The target was a phage protein from Enterobacteriaceae.

Target sequence: MTISKEEFEELKARTIVMEAALAYTIANLSAKFDDIKPSVVKALKLDATSNSVKAPQVAKALSELAVLIESFNYTKD

Starting minibinder: MSKEERIIEIILILIHIIDKIKKFLENPNDENLKKVEEYVDYLEEFIEELKNASKEEADEILDEYEEALKYIYEELKKIV

Predicted structure:
């Protein structure tokens, strides 16, 4: 018996939520340790550039994640 | 390697793991679906612990999970 459609769709949703939770966690870590968020964002942008010709879908995904991570701030305002 | 550099490395491994999981979900197969679900369970726990951690706890949590995250990434590369 295969996994149900409901279980599969839940897993997709959990993965999206997990990515957002990671972005928030990176912001929190940047409040506690030096240079975490800027360094992660820089590495993602470099990886996106490295993939821009050979794997443009990968490059786009990496760039969008870098933007997401940059958008989260430690402060709760 | 500094603490910050190690933390950055672990975060980047996690990002690549999540990217592999997203790619698997675009074209899933029944054979590996339960295994990938187990990885998602584990990663959710890791991220929740890390999100709520103090500075001292965060360093310990990252040290605890580093080898497991590397293992998961290597297993996902075989699947995706």
């Amino acid at each position: 018996m295969t996994i149900s459609k409901e279980e599969f769709e839940e897993l997709k949703a959990r993965t999206i939520v997990m990515e957002a939770a990671l972005a928030y966690t990176i912001a929190n870590l940047s409040a506690k340790f030096d240079d975490i968020k800027p360094s992660v964002v820089k590495a993602l942008k470099l990886d996106a550039t490295s993939n821009s010709v050979k794997a443009p879908q990968v490059a786009k995904a990496l760039s969008e994640l870098a933007v997401l991570i940059e958008s989260f701030n430690y402060t709760k305002d | 390697m500094s603490k910050e550099e190690r933390i950055i490395e672990i975060i980047l491994i996690l990002i690549h793991i999540i990217d592999k999981i997203k790619k698997f979900l675009e074209n899933p197969n029944d054979e590996n679906l339960k295994k990938v679900e187990e990885y998602v369970d584990y990663l959710e726990e890791f991220i929740e612990e890390l999100k709520n951690a103090s500075k001292e706890e965060a360093d310990e949590i990252l040290d605890e999970y580093e080898e497991a995250l590397k293992y998961i990434y290597e297993e996902l590369k075989k699947i995706v």

All structures and binding effects described here were predicted by computation rather than measured in a laboratory.

## Variant 1: positions 33 and 37

The binder's second helix received two mutations, leucine 33 to phenylalanine and glutamate 37 to lysine. Leu33 had touched target Ile3 and Phe8, while Glu37 had met target Leu11 and salt-bridged Arg14. At first pass, the pair seemed about neutral for predicted binding, so the starting design remained the running best. The ring additionally reached target Glu7 and Leu11, perhaps offsetting the lost salt bridge.

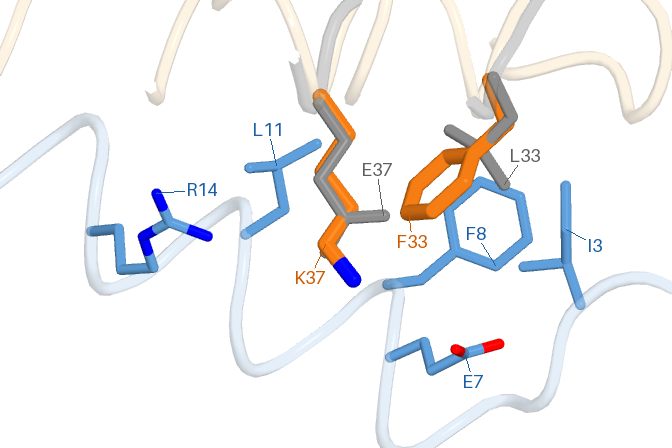
Leucine 33 to phenylalanine and glutamate 37 to lysine (old side chains gray, new orange), with target Ile3, Glu7, Phe8, Leu11 and Arg14 (blue). The close-ups each come from a single predicted structure, whose polar contacts are dashed; the text goes by what most predictions agree on, which may be fewer bonds.

## Variant 2: positions 7 and 58

This variant changed isoleucine 7 to leucine and alanine 58 to isoleucine. Both had touched target Phe33, and Ile7 also met target Ile36. Little effect on affinity was expected, and neither mutation was kept. Leu7 added target Leu29, but binder Ile47 left target Leu22 and binder Glu37 lost its salt bridge, suggesting an even trade.

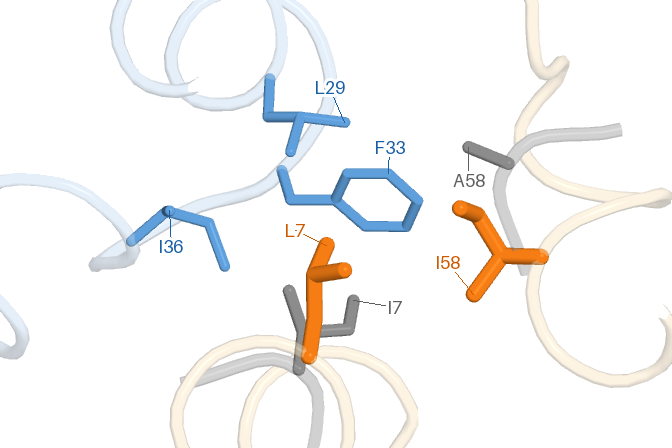
Isoleucine 7 to leucine and alanine 58 to isoleucine, with target Leu29, Phe33 and Ile36.

## Variant 3: positions 16 and 55

Next came histidine 16 to lysine and lysine 55 to tryptophan. His16 had grazed target Asp47, and Lys55, in the third helix, had rested against target Phe33. Predicted binding worsened greatly, and the pair was dropped. The binder could not be placed reliably, leaving no contacts to explain why.

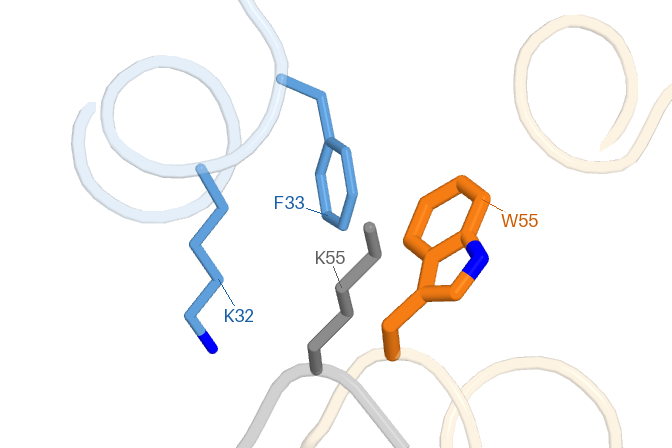
Lysine 55 to tryptophan, with target Lys32 and Phe33.

## Variant 4: positions 18 and 53

The mutations were isoleucine 18 to valine and alanine 53 to glycine. Ile18 had touched target Met18, and the loop backbone at Ala53 had hydrogen-bonded to target Lys32. The prediction was a large regression from the running best. No dependable complex emerged, though valine offers less nonpolar surface and glycine may have loosened the loop.

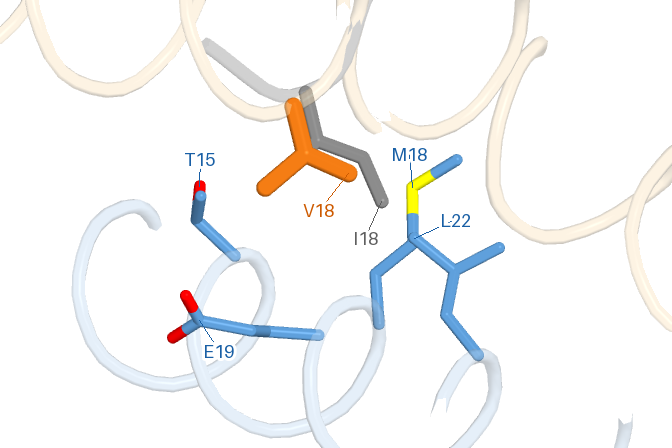
Isoleucine 18 to valine, with target Thr15, Met18, Glu19 and Leu22.

## Variant 5: positions 4 and 18

Glutamate 4 to leucine and isoleucine 18 to tyrosine altered first-helix residues that had touched target Ile36 and Met18, respectively. Once they were introduced, the design became a far weaker predicted binder. Leu4 kept its contact, while Tyr18 added target Thr15 and a hydrogen bond to Glu19. However, binder Lys22 left target Thr15 and binder Ile47 left target Leu22, so the ring may have crowded its surroundings.

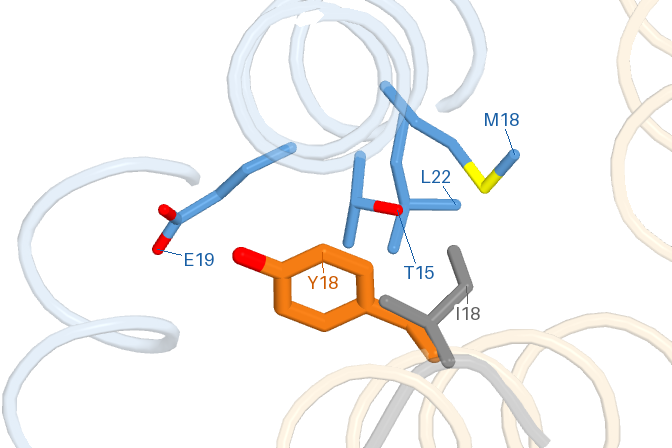
Isoleucine 18 to tyrosine, with target Thr15, Met18, Glu19 and Leu22.

## Variant 6: positions 11 and 51

Isoleucine 11 to proline accompanied lysine 51 to phenylalanine. Ile11 had sat against target Ile26 and Val40, while Lys51 had brushed target Thr25 and Asn28. Judged against the running best, the pair conferred greatly diminished predicted binding. No reliable placement was found. Proline lacks the backbone hydrogen that helices use for bonding, so it plausibly disrupted the first helix.

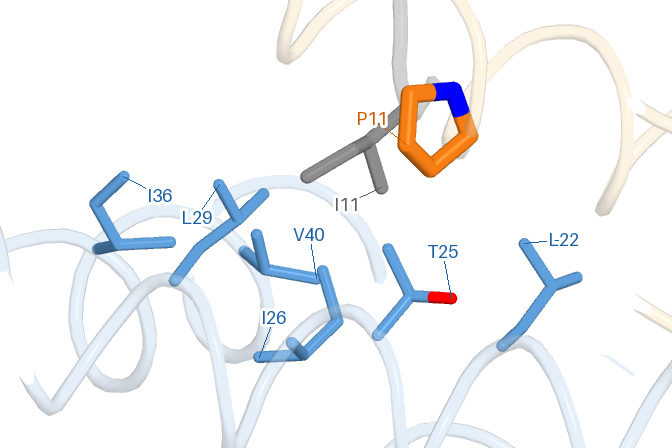
Isoleucine 11 to proline, with target Leu22, Thr25, Ile26, Leu29, Ile36 and Val40.

## Variant 7: positions 3 and 58

This variant combined lysine 3 to threonine with alanine 58 to isoleucine. Lys3 had made no consistent contact, and Ala58 had touched target Phe33. The pair seemed to help predicted binding and became the running best. Both new residues met target Phe33, possibly enclosing its ring better, while binder Ile15 gained target Leu22 and binder Ile18 gained target Glu19. Neither mutation was tested alone.

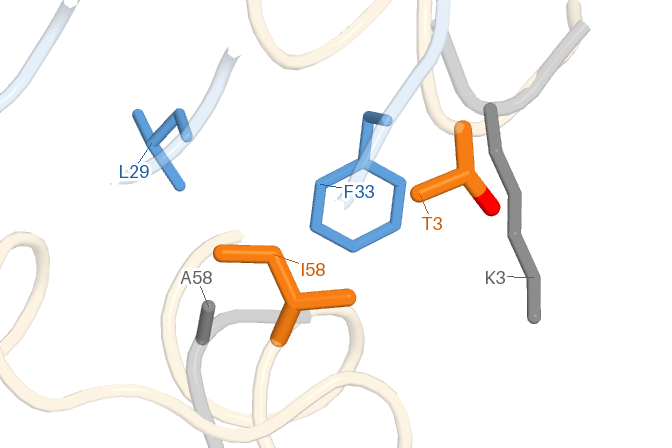
Alanine 58 to isoleucine and lysine 3 to threonine, with target Leu29 and Phe33.

## Variant 8: positions 7 and 37

Isoleucine 7 to alanine came with glutamate 37 to lysine. Ile7 had contacted target Phe33 and Ile36, and Glu37 had salt-bridged target Arg14 near Glu7 and Leu11. The expected effect on affinity was detrimental. Ala7 only grazed target Ile36, and Lys37 put a positive charge beside target Arg14. Lost packing and repulsion may both have contributed.

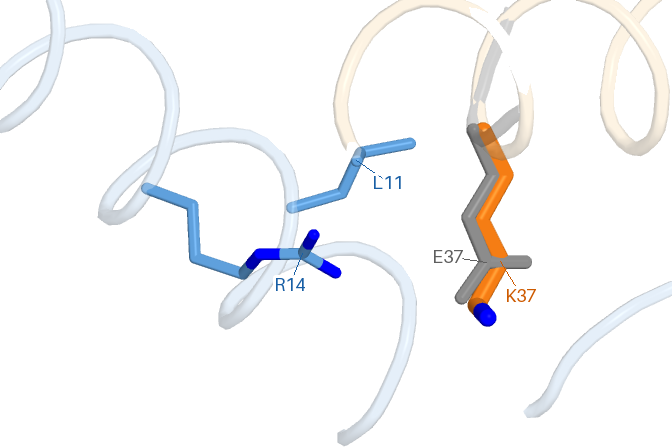
Glutamate 37 to lysine, with target Leu11 and Arg14.

## Variant 9: positions 7 and 51

Isoleucine 7 to leucine was paired with lysine 51 to glycine. Ile7 had met target Phe33 and Ile36, and Lys51 had leaned on target Thr25. Modelled binding worsened. Leu7 again added target Leu29, but Gly51 scarcely reached the target, and binder Ile15 left target Leu22. Glycine may also have destabilized the second helix.

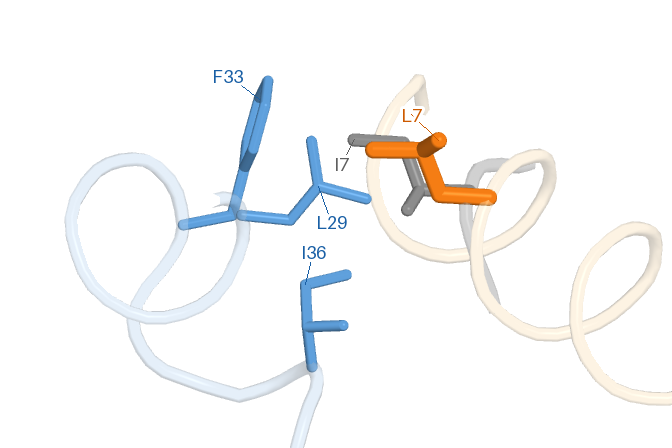
Isoleucine 7 to leucine, with target Leu29, Phe33 and Ile36.

## Variant 10: positions 28 and 40

The mutations were proline 28 to tyrosine and valine 40 to glutamate. Pro28, in a loop, had touched target Met1 and Phe8, and Val40 had touched target Leu11, Arg14 and Met18. The prediction showed essentially no change from the running best, which stayed. Tyr28 hydrogen-bonded to the backbone of target Ile3, while Glu40 left target Leu11, salt-bridged Arg14 and hydrogen-bonded to Thr15. Stripping water from these polar groups may have cost what their bonds gained.

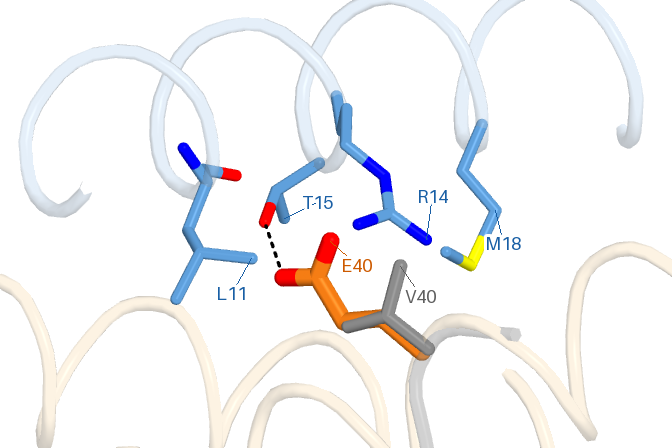
Valine 40 to glutamate, with target Leu11, Arg14, Thr15 and Met18.

## Variant 11: positions 8 and 37

Isoleucine 8 to methionine accompanied glutamate 37 to aspartate. Ile8 had rested on target Ile36 and Ser39, and Glu37 had paired with target Arg14. With both introduced, the design became a weaker predicted binder. Asp37 preserved the salt bridge, but Met8 only skimmed the target, suggesting that flexible methionine fitted less snugly than branched isoleucine.

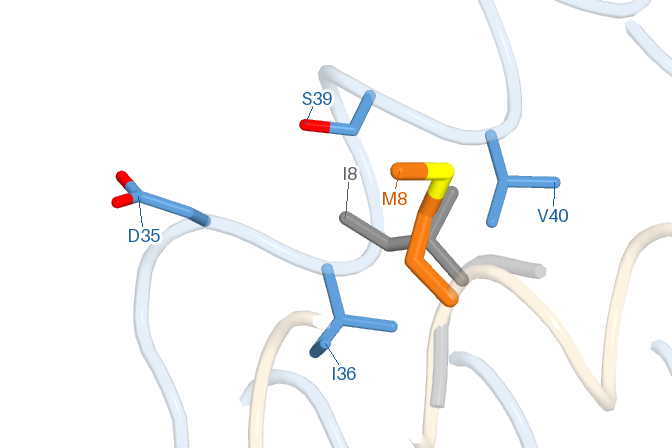
Isoleucine 8 to methionine, with target Asp35, Ile36, Ser39 and Val40.

## Variant 12: positions 23 and 51

Next came lysine 23 to glutamine and lysine 51 to histidine. Lys23 had grazed target Val58, and Lys51 had touched target Thr25. Judged against the running best, the pair conferred improved predicted binding and was carried forward. Gln23 stayed peripheral, whereas His51 lay against target Tyr24, Thr25 and Asn28, hydrogen-bonding to Thr25 and, through its backbone, to Asn28. That fit offered a plausible explanation, although His51 was not tested alone.

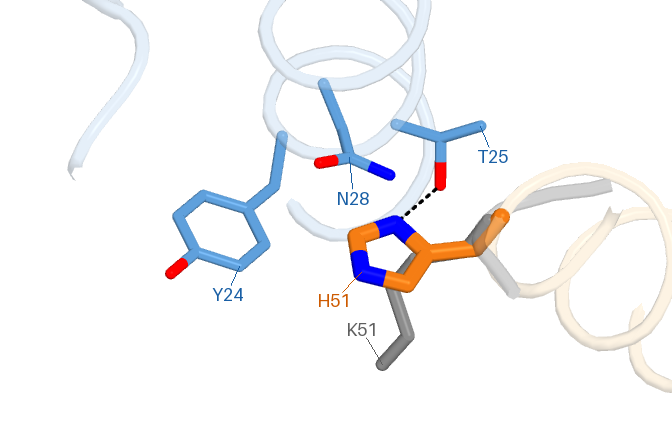
Lysine 51 to histidine, with target Tyr24, Thr25 and Asn28.

## Variant 13: positions 7 and 33

This variant joined isoleucine 7 to alanine with leucine 33 to phenylalanine. Ile7 had touched target Phe33 and Ile36, and Leu33 had touched target Ile3. The pair seemed to hurt predicted binding. The new ring added target Glu7, Phe8 and Leu11, but Ala7 lost nearly all contact and binder Ile15 and Lys22 lost packing, which probably outweighed any gain.

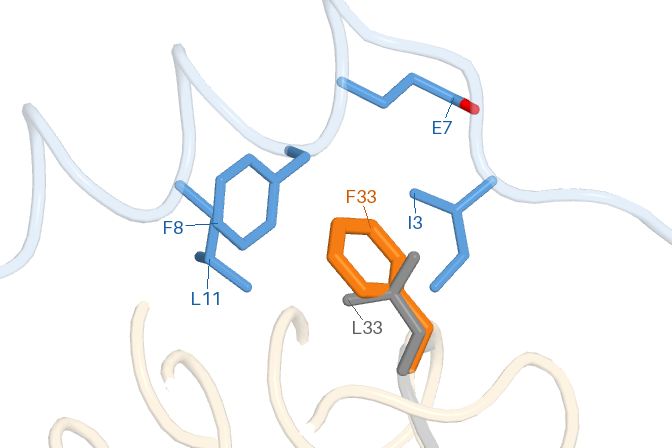
Leucine 33 to phenylalanine, with target Ile3, Glu7, Phe8 and Leu11.

## Variant 14: positions 3 and 50

Threonine 3 to glutamate came with leucine 50 to tyrosine. Thr3 had only brushed target Phe33 in the running best, and Leu50 had met target Thr25 and Leu29. The computed effect on affinity was detrimental. The replacements touched the same partners, but binder Ile15, Lys22 and Glu37 lost contacts, perhaps because the bulkier tyrosine unsettled the helices.

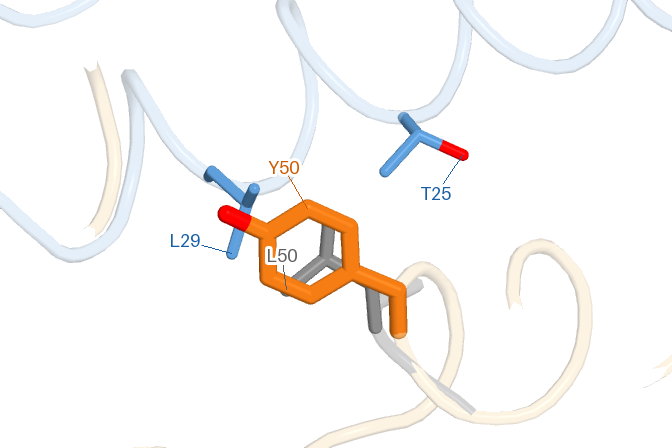
Leucine 50 to tyrosine, with target Thr25 and Leu29.

## Variant 15: positions 41 and 51

The mutations were aspartate 41 to arginine and histidine 51 to isoleucine. Asp41 had salt-bridged target Arg14, and His51 had engaged target Tyr24, Thr25 and Asn28. Predicted binding worsened. Arg41 faced target Arg14 with a like charge, and Ile51 lost the hydrogen bond to target Thr25. Either could have caused the decline.

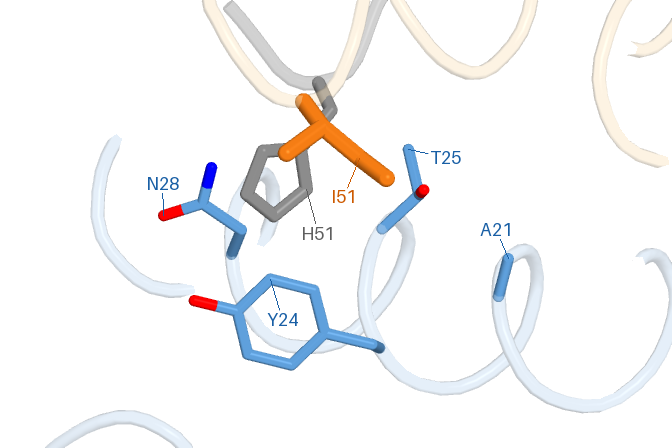
Histidine 51 to isoleucine, with target Ala21, Tyr24, Thr25 and Asn28.

## Variant 16: positions 4 and 12

Glutamate 4 to glutamine accompanied leucine 12 to lysine. Glu4 had touched target Phe33 and Ile36, and Leu12 had covered target Val40, Ala43 and Leu44. The prediction was a regression from the running best. Gln4 exchanged target Phe33 for a hydrogen bond to the Asp34 backbone. Lys12 retained only target Ala43, its charge probably ill suited to this nonpolar patch.

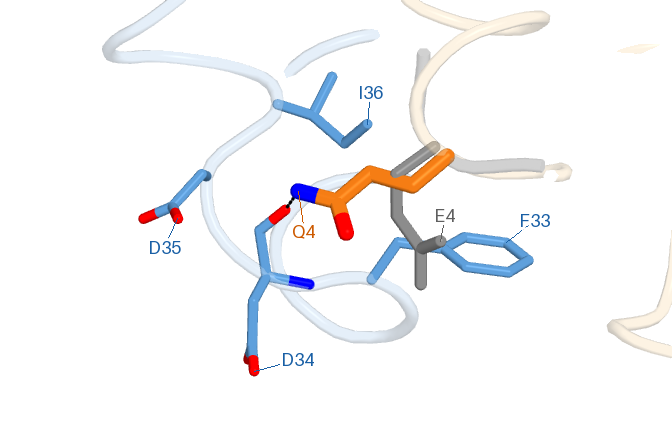
Glutamate 4 to glutamine, with target Phe33, Asp34, Asp35 and Ile36.

## Variant 17: positions 19 and 33

Aspartate 19 to valine was paired with leucine 33 to phenylalanine. Asp19 had grazed target Val58 and Ala61, and Leu33 had touched target Ile3. Once both were introduced, the design became a tighter predicted binder and the running best. Val19 settled against target Val58, Ala61 and Leu62, and the ring spanned target Ile3, Glu7, Phe8 and Leu11. Better nonpolar coverage probably helped, despite the loss of binder Glu37's salt bridge, but neither mutation was isolated.

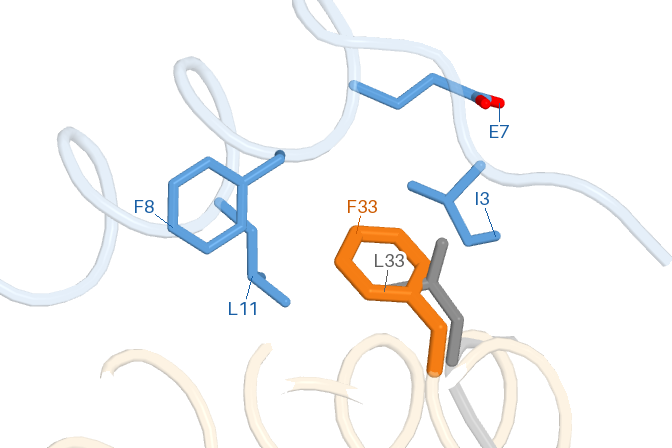
Leucine 33 to phenylalanine, with target Ile3, Glu7, Phe8 and Leu11.

## Variant 18: positions 40 and 50

The second helix received valine 40 to leucine and leucine 50 to proline. Val40 had touched target Leu11 and Arg14, and Leu50 had touched target Thr25 and Leu29. Judged against the running best, the pair conferred greatly diminished predicted binding. The binder shifted and neither new residue held a consistent contact, possibly because proline distorted the helix.

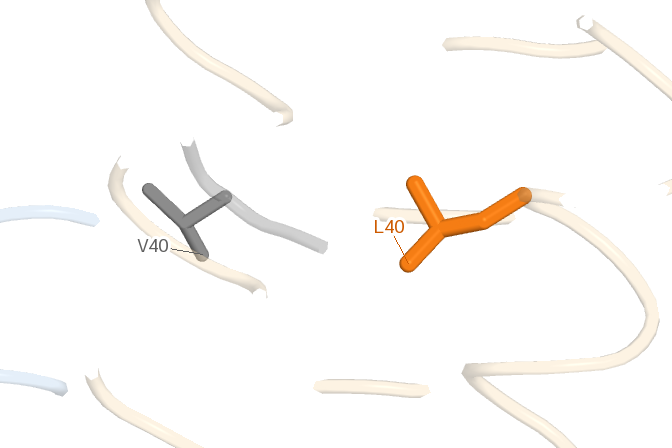
Valine 40 to leucine, with the old binder overlaid on the new pose and no target residue near enough to draw.

## What the predictions favored

Variant 17 was the overall best, with far better predicted binding than the start. It carried Thr3, Val19, Gln23, Phe33, His51 and Ile58.

Final sequence: MSTEERIIEIILILIHIIVKIKQFLENPNDENFKKVEEYVDYLEEFIEELHNASKEEIDEILDEYEEALKYIYEELKKIV

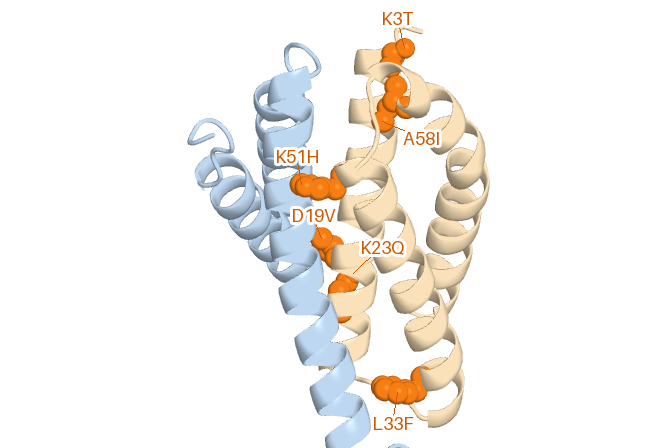
The final complex, with the target pale blue, the binder pale orange and the side chains changed from the start as orange spheres.

The predictions favored a nonpolar stripe along the binder's first helix. Ile7, Ile8, Ile11, Leu12, Leu14, Ile15 and Ile18 covered target Met18, Leu22, Ile26, Phe33, Ile36, Val40 and Leu44, and binder Val19 extended the stripe toward target Val58 and Leu62. At one end, binder Thr3 and Ile58 met target Phe33. At the other, binder Leu25 and Phe33 met target Phe8 and Leu11. The second helix added aliphatic side chains at positions 40, 43, 47 and 50.

The favored polar contacts were acidic binder residues at 41 and 44 facing target Arg14, binder Lys22 facing target Glu19, and a hydrogen-bonding histidine at 51 beside target Thr25. The salt bridge from binder Glu37 appeared dispensable.

Because mutations came in pairs, lessons about single positions remained inferences. The predictions disfavored variants with proline or glycine in the contact helices, alanine at 7, methionine at 8, lysine at 12, arginine at 41, tyrosine at 50, or either valine or tyrosine in place of binder Ile18.